# Shaping a minibinder for phage repressor protein CI

Our target is phage repressor protein CI from Hafniaceae.

Target sequence: MKFQGGESAVQRLMQAYGFTMKKQLGDHLGAGTGTISTWVKRDYFPGEAIVRCALETGVSLEWLASGVGEPIKSGKERSEDGTLICIKVQKLVDGVLIDAGELVTNAKGILVKPKRPLFIELKDTSYLVEIDFCSVAEGYWLMSRGEFISIENIVLLPGNCFFINGVSWPREEVVLLGKVVSKTIIL

Starting binder: SNRKNRNFALAVRLAKRYGRSEELRQLILKFARAMDREDEEKIEEYKRELLRLARILERQRRIIDKIMN

The predicted pose of the binder on its target:
């Protein structure tokens, strides 16, 4: 993989942000007067600016860095209007997930719809889980510790640790599998 | 240098495979900043953190794939 700086990198950054003048790029990045011109003159590879641009715009990091590939990923979305969706179901029994088939439901009946749903059944509760989570945050999670699978509340502690049921766990000992987005209790 | 190029290529590959992870994205940003500054101590620190996180994310992916497929 060949990374090229200078004019070509600046032009790709401008294209991704939709700028027509290098001053606009400099202002956006907080770069001093003439900094963009210096990048061009020195054939400088501005790694941080390239990564920042990818994160802010969604443009491919590979394309921004090298010009290879496509700048924007194509995606397809399912229509939800009048559409039945199929949600995979797992029973959680003594730390083990057991395949329990699928739930077919109307997407309109789901108040908080995950991008990639998983339905977890316990004895008297069930959980709707988001598998395509982006961030680690406090709250309820489907998780694995060792080989034991459970749904627990996580509090974040310093030192890259999770606080779970009164016990501190190193991050590496807890595998997050999905974020709980709703809970249903059978009384 | 060849080392900076290899390090940035690592960042590109990890972003491609695990780019949904906000934690990984922020760590890649710090890594790129360290590379621009030629701060070798930070480059190695963030590289270690990236590789550790990548192992965690790969374990997540494997288990999730088993459950969902």
């Amino acid at each position: 993989m060949k990374f090229q700086g200078g004019e070509s990198a600046v032009q790709r950054l401008m294209q991704a942000y939709g700028f027509t003048m290098k001053k606009q790029l400099g202002d956006h990045l907080g770069a001093g007067t003439g900094t963009i011109s210096t990048w061009v003159k020195r054939d400088y590879f501005p790694g941080e600016a390239i990564v920042r641009c990818a994160l802010e715009t969604g443009v491919s990091l590979e394309w921004l860095a090298s010009g290879v590939g496509e700048p924007i990923k194509s995606g397809k979305e399912r229509s939800e209007d009048g559409t039945l969706i199929c949600i995979k179901v797992q029973k959680l029994v003594d730390g083990v997930l057991i395949d329990a088939g699928e739930l077919v439901t109307n997407a309109k009946g789901i108040l908080v719809k995950p991008k990639r749903p998983l339905f977890i059944e316990l004895k008297d509760t069930s959980y709707l889980v988001e598998i395509d989570f982006c961030s680690v945050a406090e709250g309820y999670w489907l998780m694995s510790r060792g080989e034991f699978i459970s749904i627990e509340n996580i509090v974040l502690l310093p030192g890259n640790c999770f606080f779970i049921n009164g016990v501190s766990w190193p991050r590496e000992e807890v595998v997050l599998l999905g974020k709980v987005v709703s809970k249903t209790i059978i009384l | 240098s060849n080392r900076k190029n290899r390090n940035f290529a690592l960042a590109v590959r990890l972003a491609k495979r695990y780019g949904r992870s906000e934690e990984l994205r922020q760590l890649i940003l710090k890594f790129a900043r360290a590379m621009d500054r030629e701060d070798e101590e930070k480059i190695e620190e963030y590289k270690r953190e990236l590789l550790r996180l990548a192992r965690i994310l790969e374990r997540q992916r494997r288990i999730i794939d088993k459950i969902m497929n």

Every structure here is modelled and every binding effect predicted, with nothing measured.

## The first helix and its neighbours

We begin with N5Q, which, judged against the starting design, confers no change in predicted binding. In the binder's first helix, Asn5 hydrogen-bonds to the backbone of target Met1 and rests against Phe3. The longer glutamine stays against Phe3 and bonds to that residue's backbone instead, apparently an even trade. We keep the start as our working design.

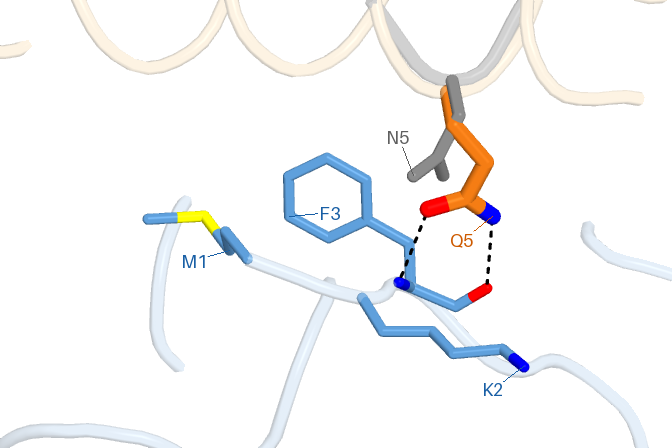
N5Q beside target Met1, Lys2 and Phe3, with the old side chain gray, the new one orange and target residues blue. The close-ups each come from a single predicted structure, whose polar contacts are dashed; the text goes by what most predictions agree on, which may be fewer bonds.

Now take F8A with E23D. The modelled interaction with the target is essentially unaffected. Binder Phe8 touches target Phe3, Phe45, Gly47, Val51, Leu61 and Ala65, while alanine reaches only Phe3. In the second helix, Asp23 preserves the salt bridge to target Arg171. The contacts don't explain why shedding so much packing costs so little, and neither change is kept.

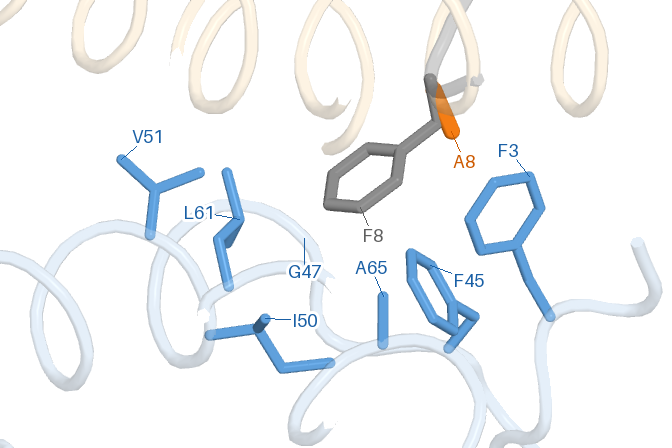
F8A among target Phe3, Phe45, Val51 and Leu61.

With A9K applied, binding is presumably maintained. Binder Ala9 lies against target Phe3, and lysine extends to Met1 as well. But the binder's Asn5 and Val12 both let go of Met1, so gain and loss may cancel. Alanine stays.

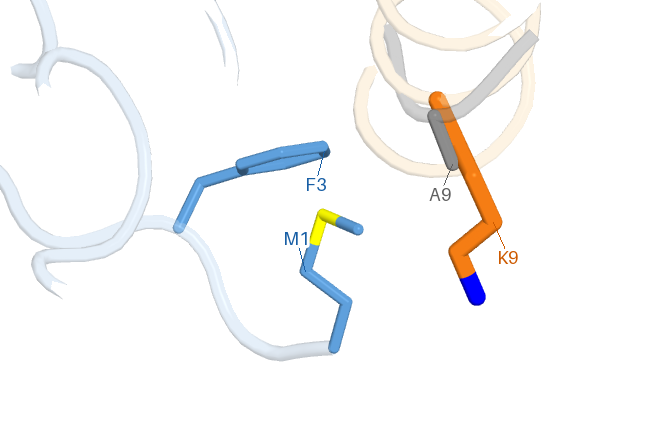
A9K beside target Met1 and Phe3.

R20N is predicted to be a wash. In the loop after the first helix, Arg20 lies along target Asp132, Phe133 and Cys134, forming a salt bridge with the aspartate. Asparagine offers hydrogen bonds to Asp132 and the Phe133 backbone, which seem to compensate. We keep arginine.

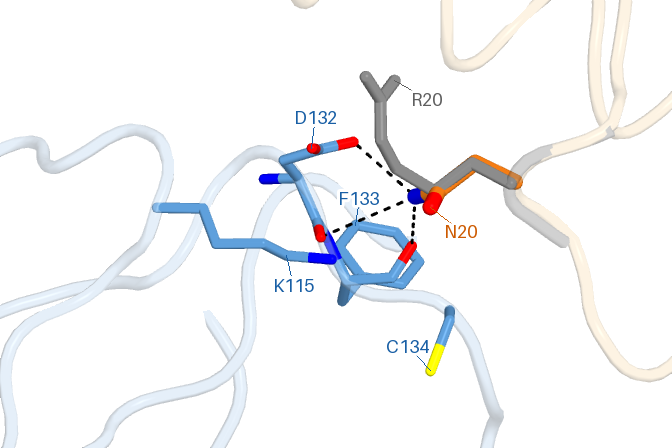
R20N near target Asp132, Phe133 and Cys134.

Judged against the working design, A15F confers improved predicted binding. Ala15, in the first helix, only grazes target Leu61, whereas phenylalanine settles against both Leu55 and Leu61. The ring probably fills a gap and shields those hydrophobic side chains from water. We carry A15F forward.

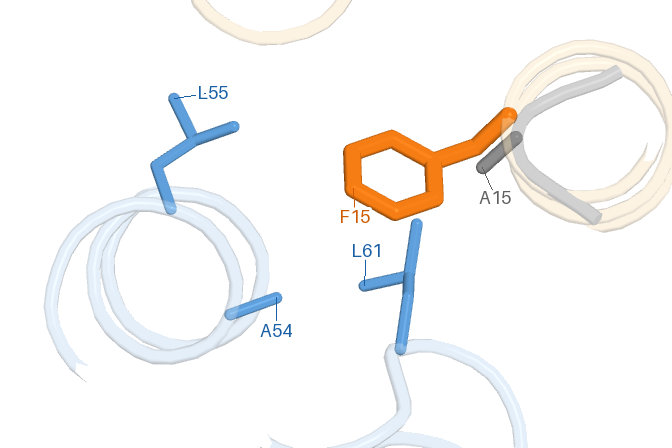
A15F beside target Ala54, Leu55 and Leu61.

## The tail and the second helix

Next comes M68W, and the modelled interaction suffers. In the binder's tail, methionine and tryptophan touch the same target residues: Lys88, Arg116, Leu118 and Ile131. Nearby, binder Ile63 loses target Val175, and binder Arg59 switches hydrogen-bond partners. Perhaps the rigid ring fits only by disturbing its neighbours. Methionine stays.

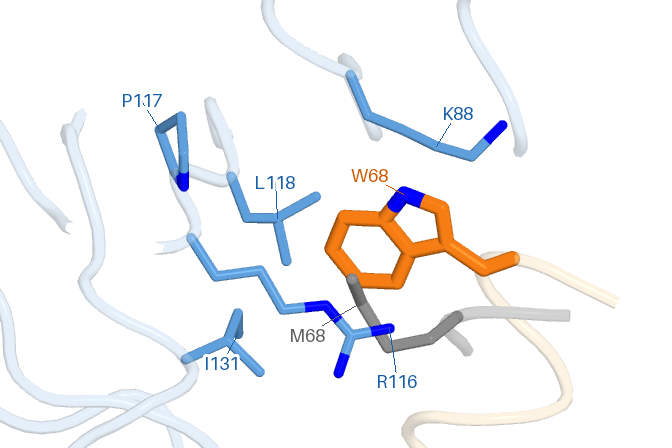
M68W among target Lys88, Arg116, Leu118 and Ile131.

With D36N and I56V applied, binding is expected to be reduced. Asp36, in the second helix, hydrogen-bonds to the backbone of target Gly47 and Glu48, despite the latter's matching charge. Asparagine removes that repulsion but trades the backbone bonds for others to Tyr44 and Glu48. In the third helix, shortening Ile56 loses contact with target Arg171 and Glu172. We can't separate the two effects, and we keep neither change.

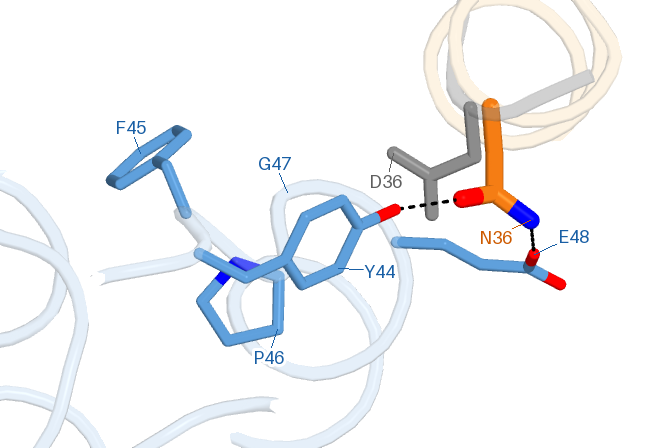
D36N near target Tyr44, Gly47 and Glu48.

For F15Y with D36E, the prediction is a wash. Binder Tyr15 covers target Leu55 and Leu61 as phenylalanine does, suggesting that either ring serves. Binder Glu36 gives up the backbone bonds and turns to target Tyr44, so those bonds may not be essential. The working design stands.

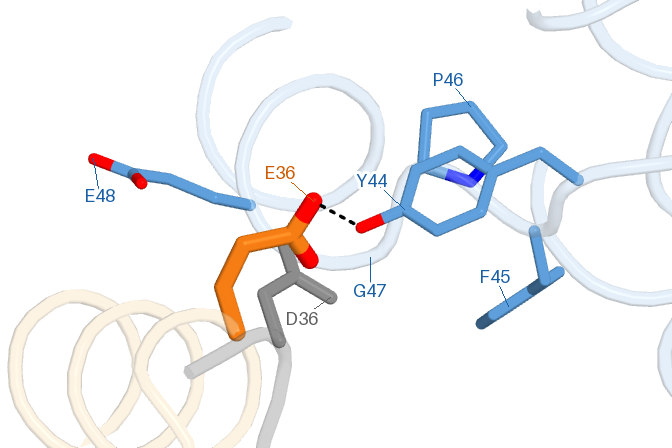
D36E near target Tyr44, Gly47 and Glu48.

Judged against the working design, R20E with R33N confers diminished predicted binding. Binder Glu20 loses the salt bridge to target Asp132 and just brushes Cys134. In the second helix, Arg33's salt bridge to target Glu48 becomes a neutral hydrogen bond. Since position 20 has already tolerated losing its charge, we might suspect R33N, though this design doesn't isolate it. Both arginines stay.

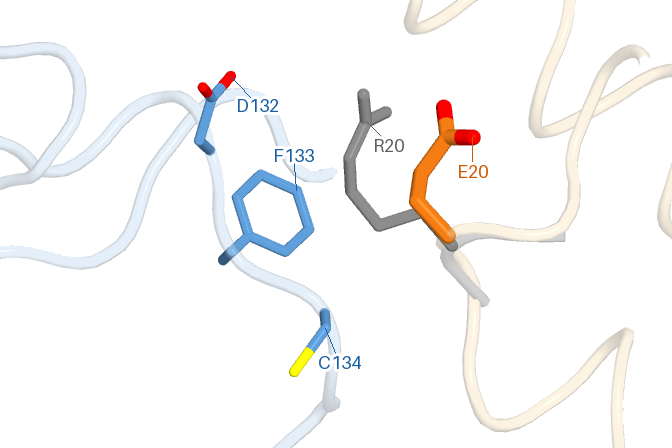
R20E near target Asp132, Phe133 and Cys134.

## Across the helices and loops

Consider L53A with I64L. The computed interaction is about the same. Leu53, in the third helix, scarcely reaches target Arg171, so alanine has little to lose. In the tail, Leu64 meets target Ile131 and Leu177 just as isoleucine does, apparently a like-for-like hydrophobic swap. Neither is adopted.

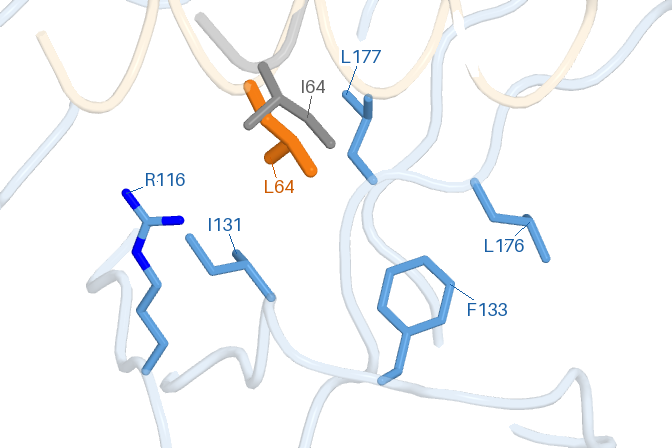
I64L beside target Ile131 and Leu177.

With N5Q and I56K applied, predicted binding is enhanced. Binder Gln5 again bonds to the backbone of target Phe3. Lys56 gives up isoleucine's contacts with target Arg171 and Glu172 and finds no lasting partner, while binder Gln60 gains a bond to the backbone of target Leu176. N5Q alone is neutral in the starting design, which hints at I56K or the combination, but the contacts offer no clear reason. Both changes enter the working design.

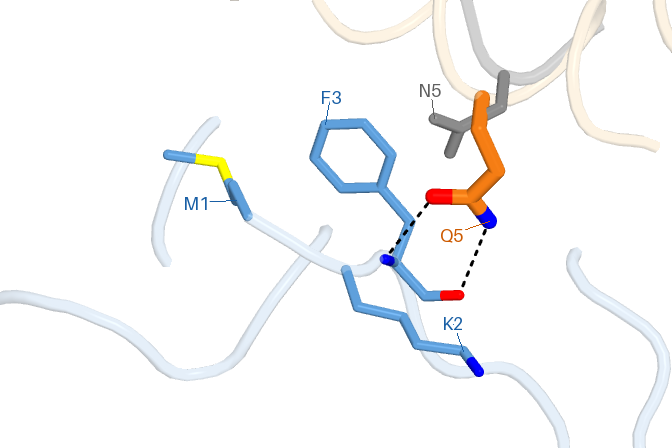
N5Q beside target Met1, Lys2 and Phe3.

R20E with R25K comes out as a predicted wash. Binder Glu20 again loses the bridge to target Asp132. In the second helix, Lys25 still leans on target Leu55, without arginine's hydrogen bond to its backbone. Neither change is kept, but tolerating R20E here strengthens our suspicion that the bridge from binder Arg33 matters.

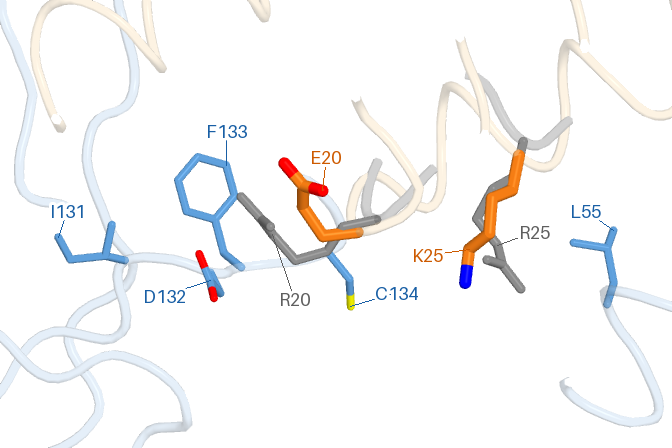
R20E and R25K with target Leu55, Asp132, Phe133 and Cys134.

Judged against the working design, M35I with I64P confers greatly improved predicted binding. Position 35, in the second helix, has no lasting target contact before or after. In the tail, Ile64's packing against target Ile131 and Leu177 gives way to a glancing touch between proline and target Leu97. The binder also repositions, with Arg20 leaving target Asp132 and Glu22 losing its backbone bond to target Cys134.

The contacts, then, don't explain the gain. Proline may restrict the tail, or isoleucine may alter the binder's own packing, but neither is tested alone. We carry both forward.

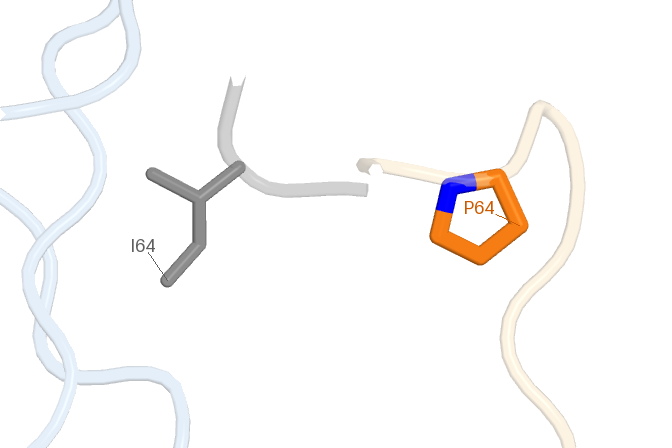
I64P, with the old binder laid onto the new pose and no target residue close enough to draw.

Now take A32L with D65W. The modelled interaction suffers badly. Ala32, in the second helix, sits against target Val51, while Asp65 in the tail has no regular partner. The variant can't be placed reliably on the target, so we have no new contacts to read. Leucine may crowd a snug spot, but the tryptophan could also be responsible. Both are dropped.

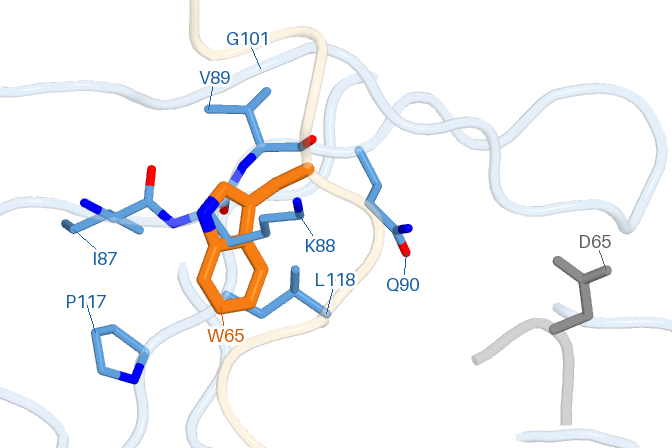
D65W, with the variant laid onto the earlier design's pose, near target Lys88, Gln90 and Leu118.

With R25T applied, binding is expected to be maintained. The binder shifts, and Thr25 keeps touching target Leu55 without arginine's bond to its backbone. As with lysine, that bond looks dispensable. We stay with arginine.

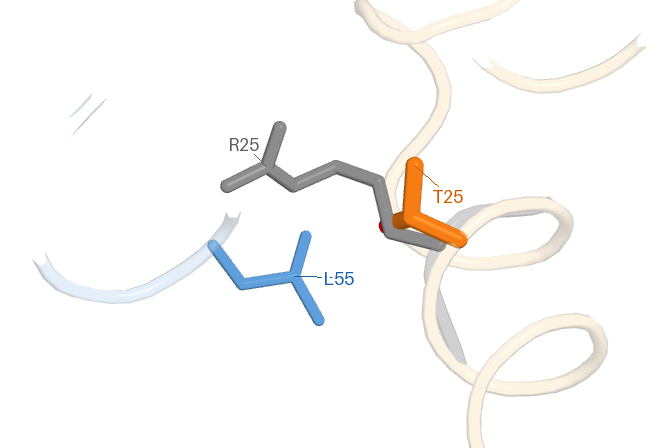
R25T beside target Leu55, with the old binder laid onto the new pose.

For I63M, the prediction is a wash. The binder's placement moves, but neither isoleucine nor methionine at this tail position now holds on to the target, which may be why the swap matters little. Isoleucine stays.

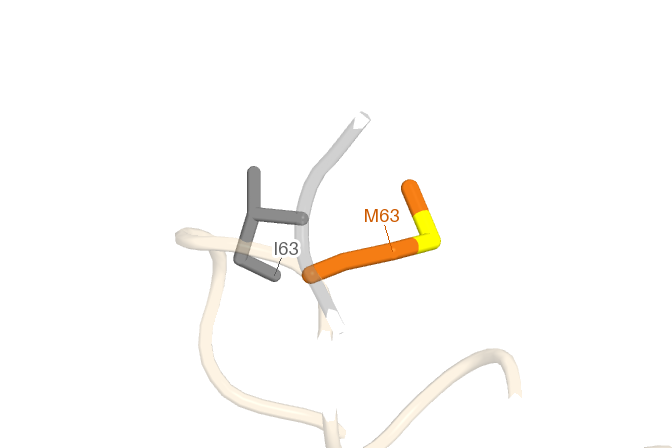
I63M, with the old binder laid onto the new pose and no target residue close enough to draw.

## The whole interface

Our best design carries N5Q, A15F, M35I, I56K and I64P. It has a confidently modelled interface and is predicted to bind far better than the start.

Final binder: SNRKQRNFALAVRLFKRYGRSEELRQLILKFARAIDREDEEKIEEYKRELLRLARKLERQRRIPDKIMN

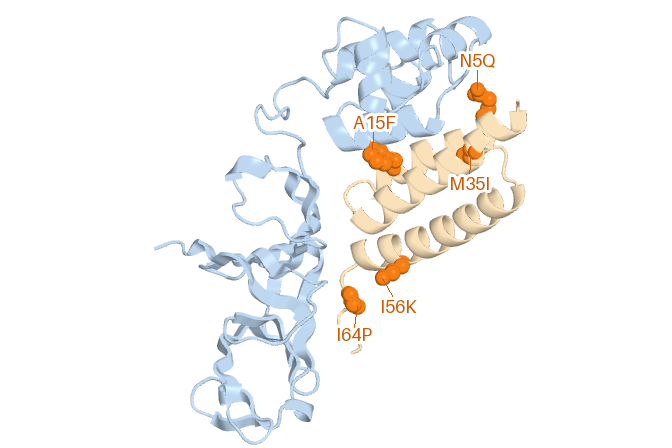
The final complex, with the target pale blue, the binder pale orange and the changed side chains as orange spheres.

So what does this target want? The predictions favor a hydrophobic face built from the binder's first two helices. Phe8, Ala9, Val12 and Phe15 cover the patch around target Phe3 and Leu61, while Ile28, Leu29 and Ala32 gather on target Val51. The clearest single lesson is an aromatic ring at position 15, spanning target Leu55 and Leu61. The ring at position 8 appears more negotiable.

Around that face, the favored design pairs binder Lys16 with target Glu62 and binder Arg33 with target Glu48, while Lys4, Gln5, Arg25 and Asp36 hydrogen-bond to the target's backbone. Positions 5, 20 and 25 accept other polar side chains. The tail retains only Ile67 against target Leu177, so extensive packing there seems unnecessary.

The predictions favor keeping Ile35 with Pro64, and Gln5 with Lys56. They disfavor M68W and the pairs D36N with I56V, R20E with R33N and, most strongly, A32L with D65W.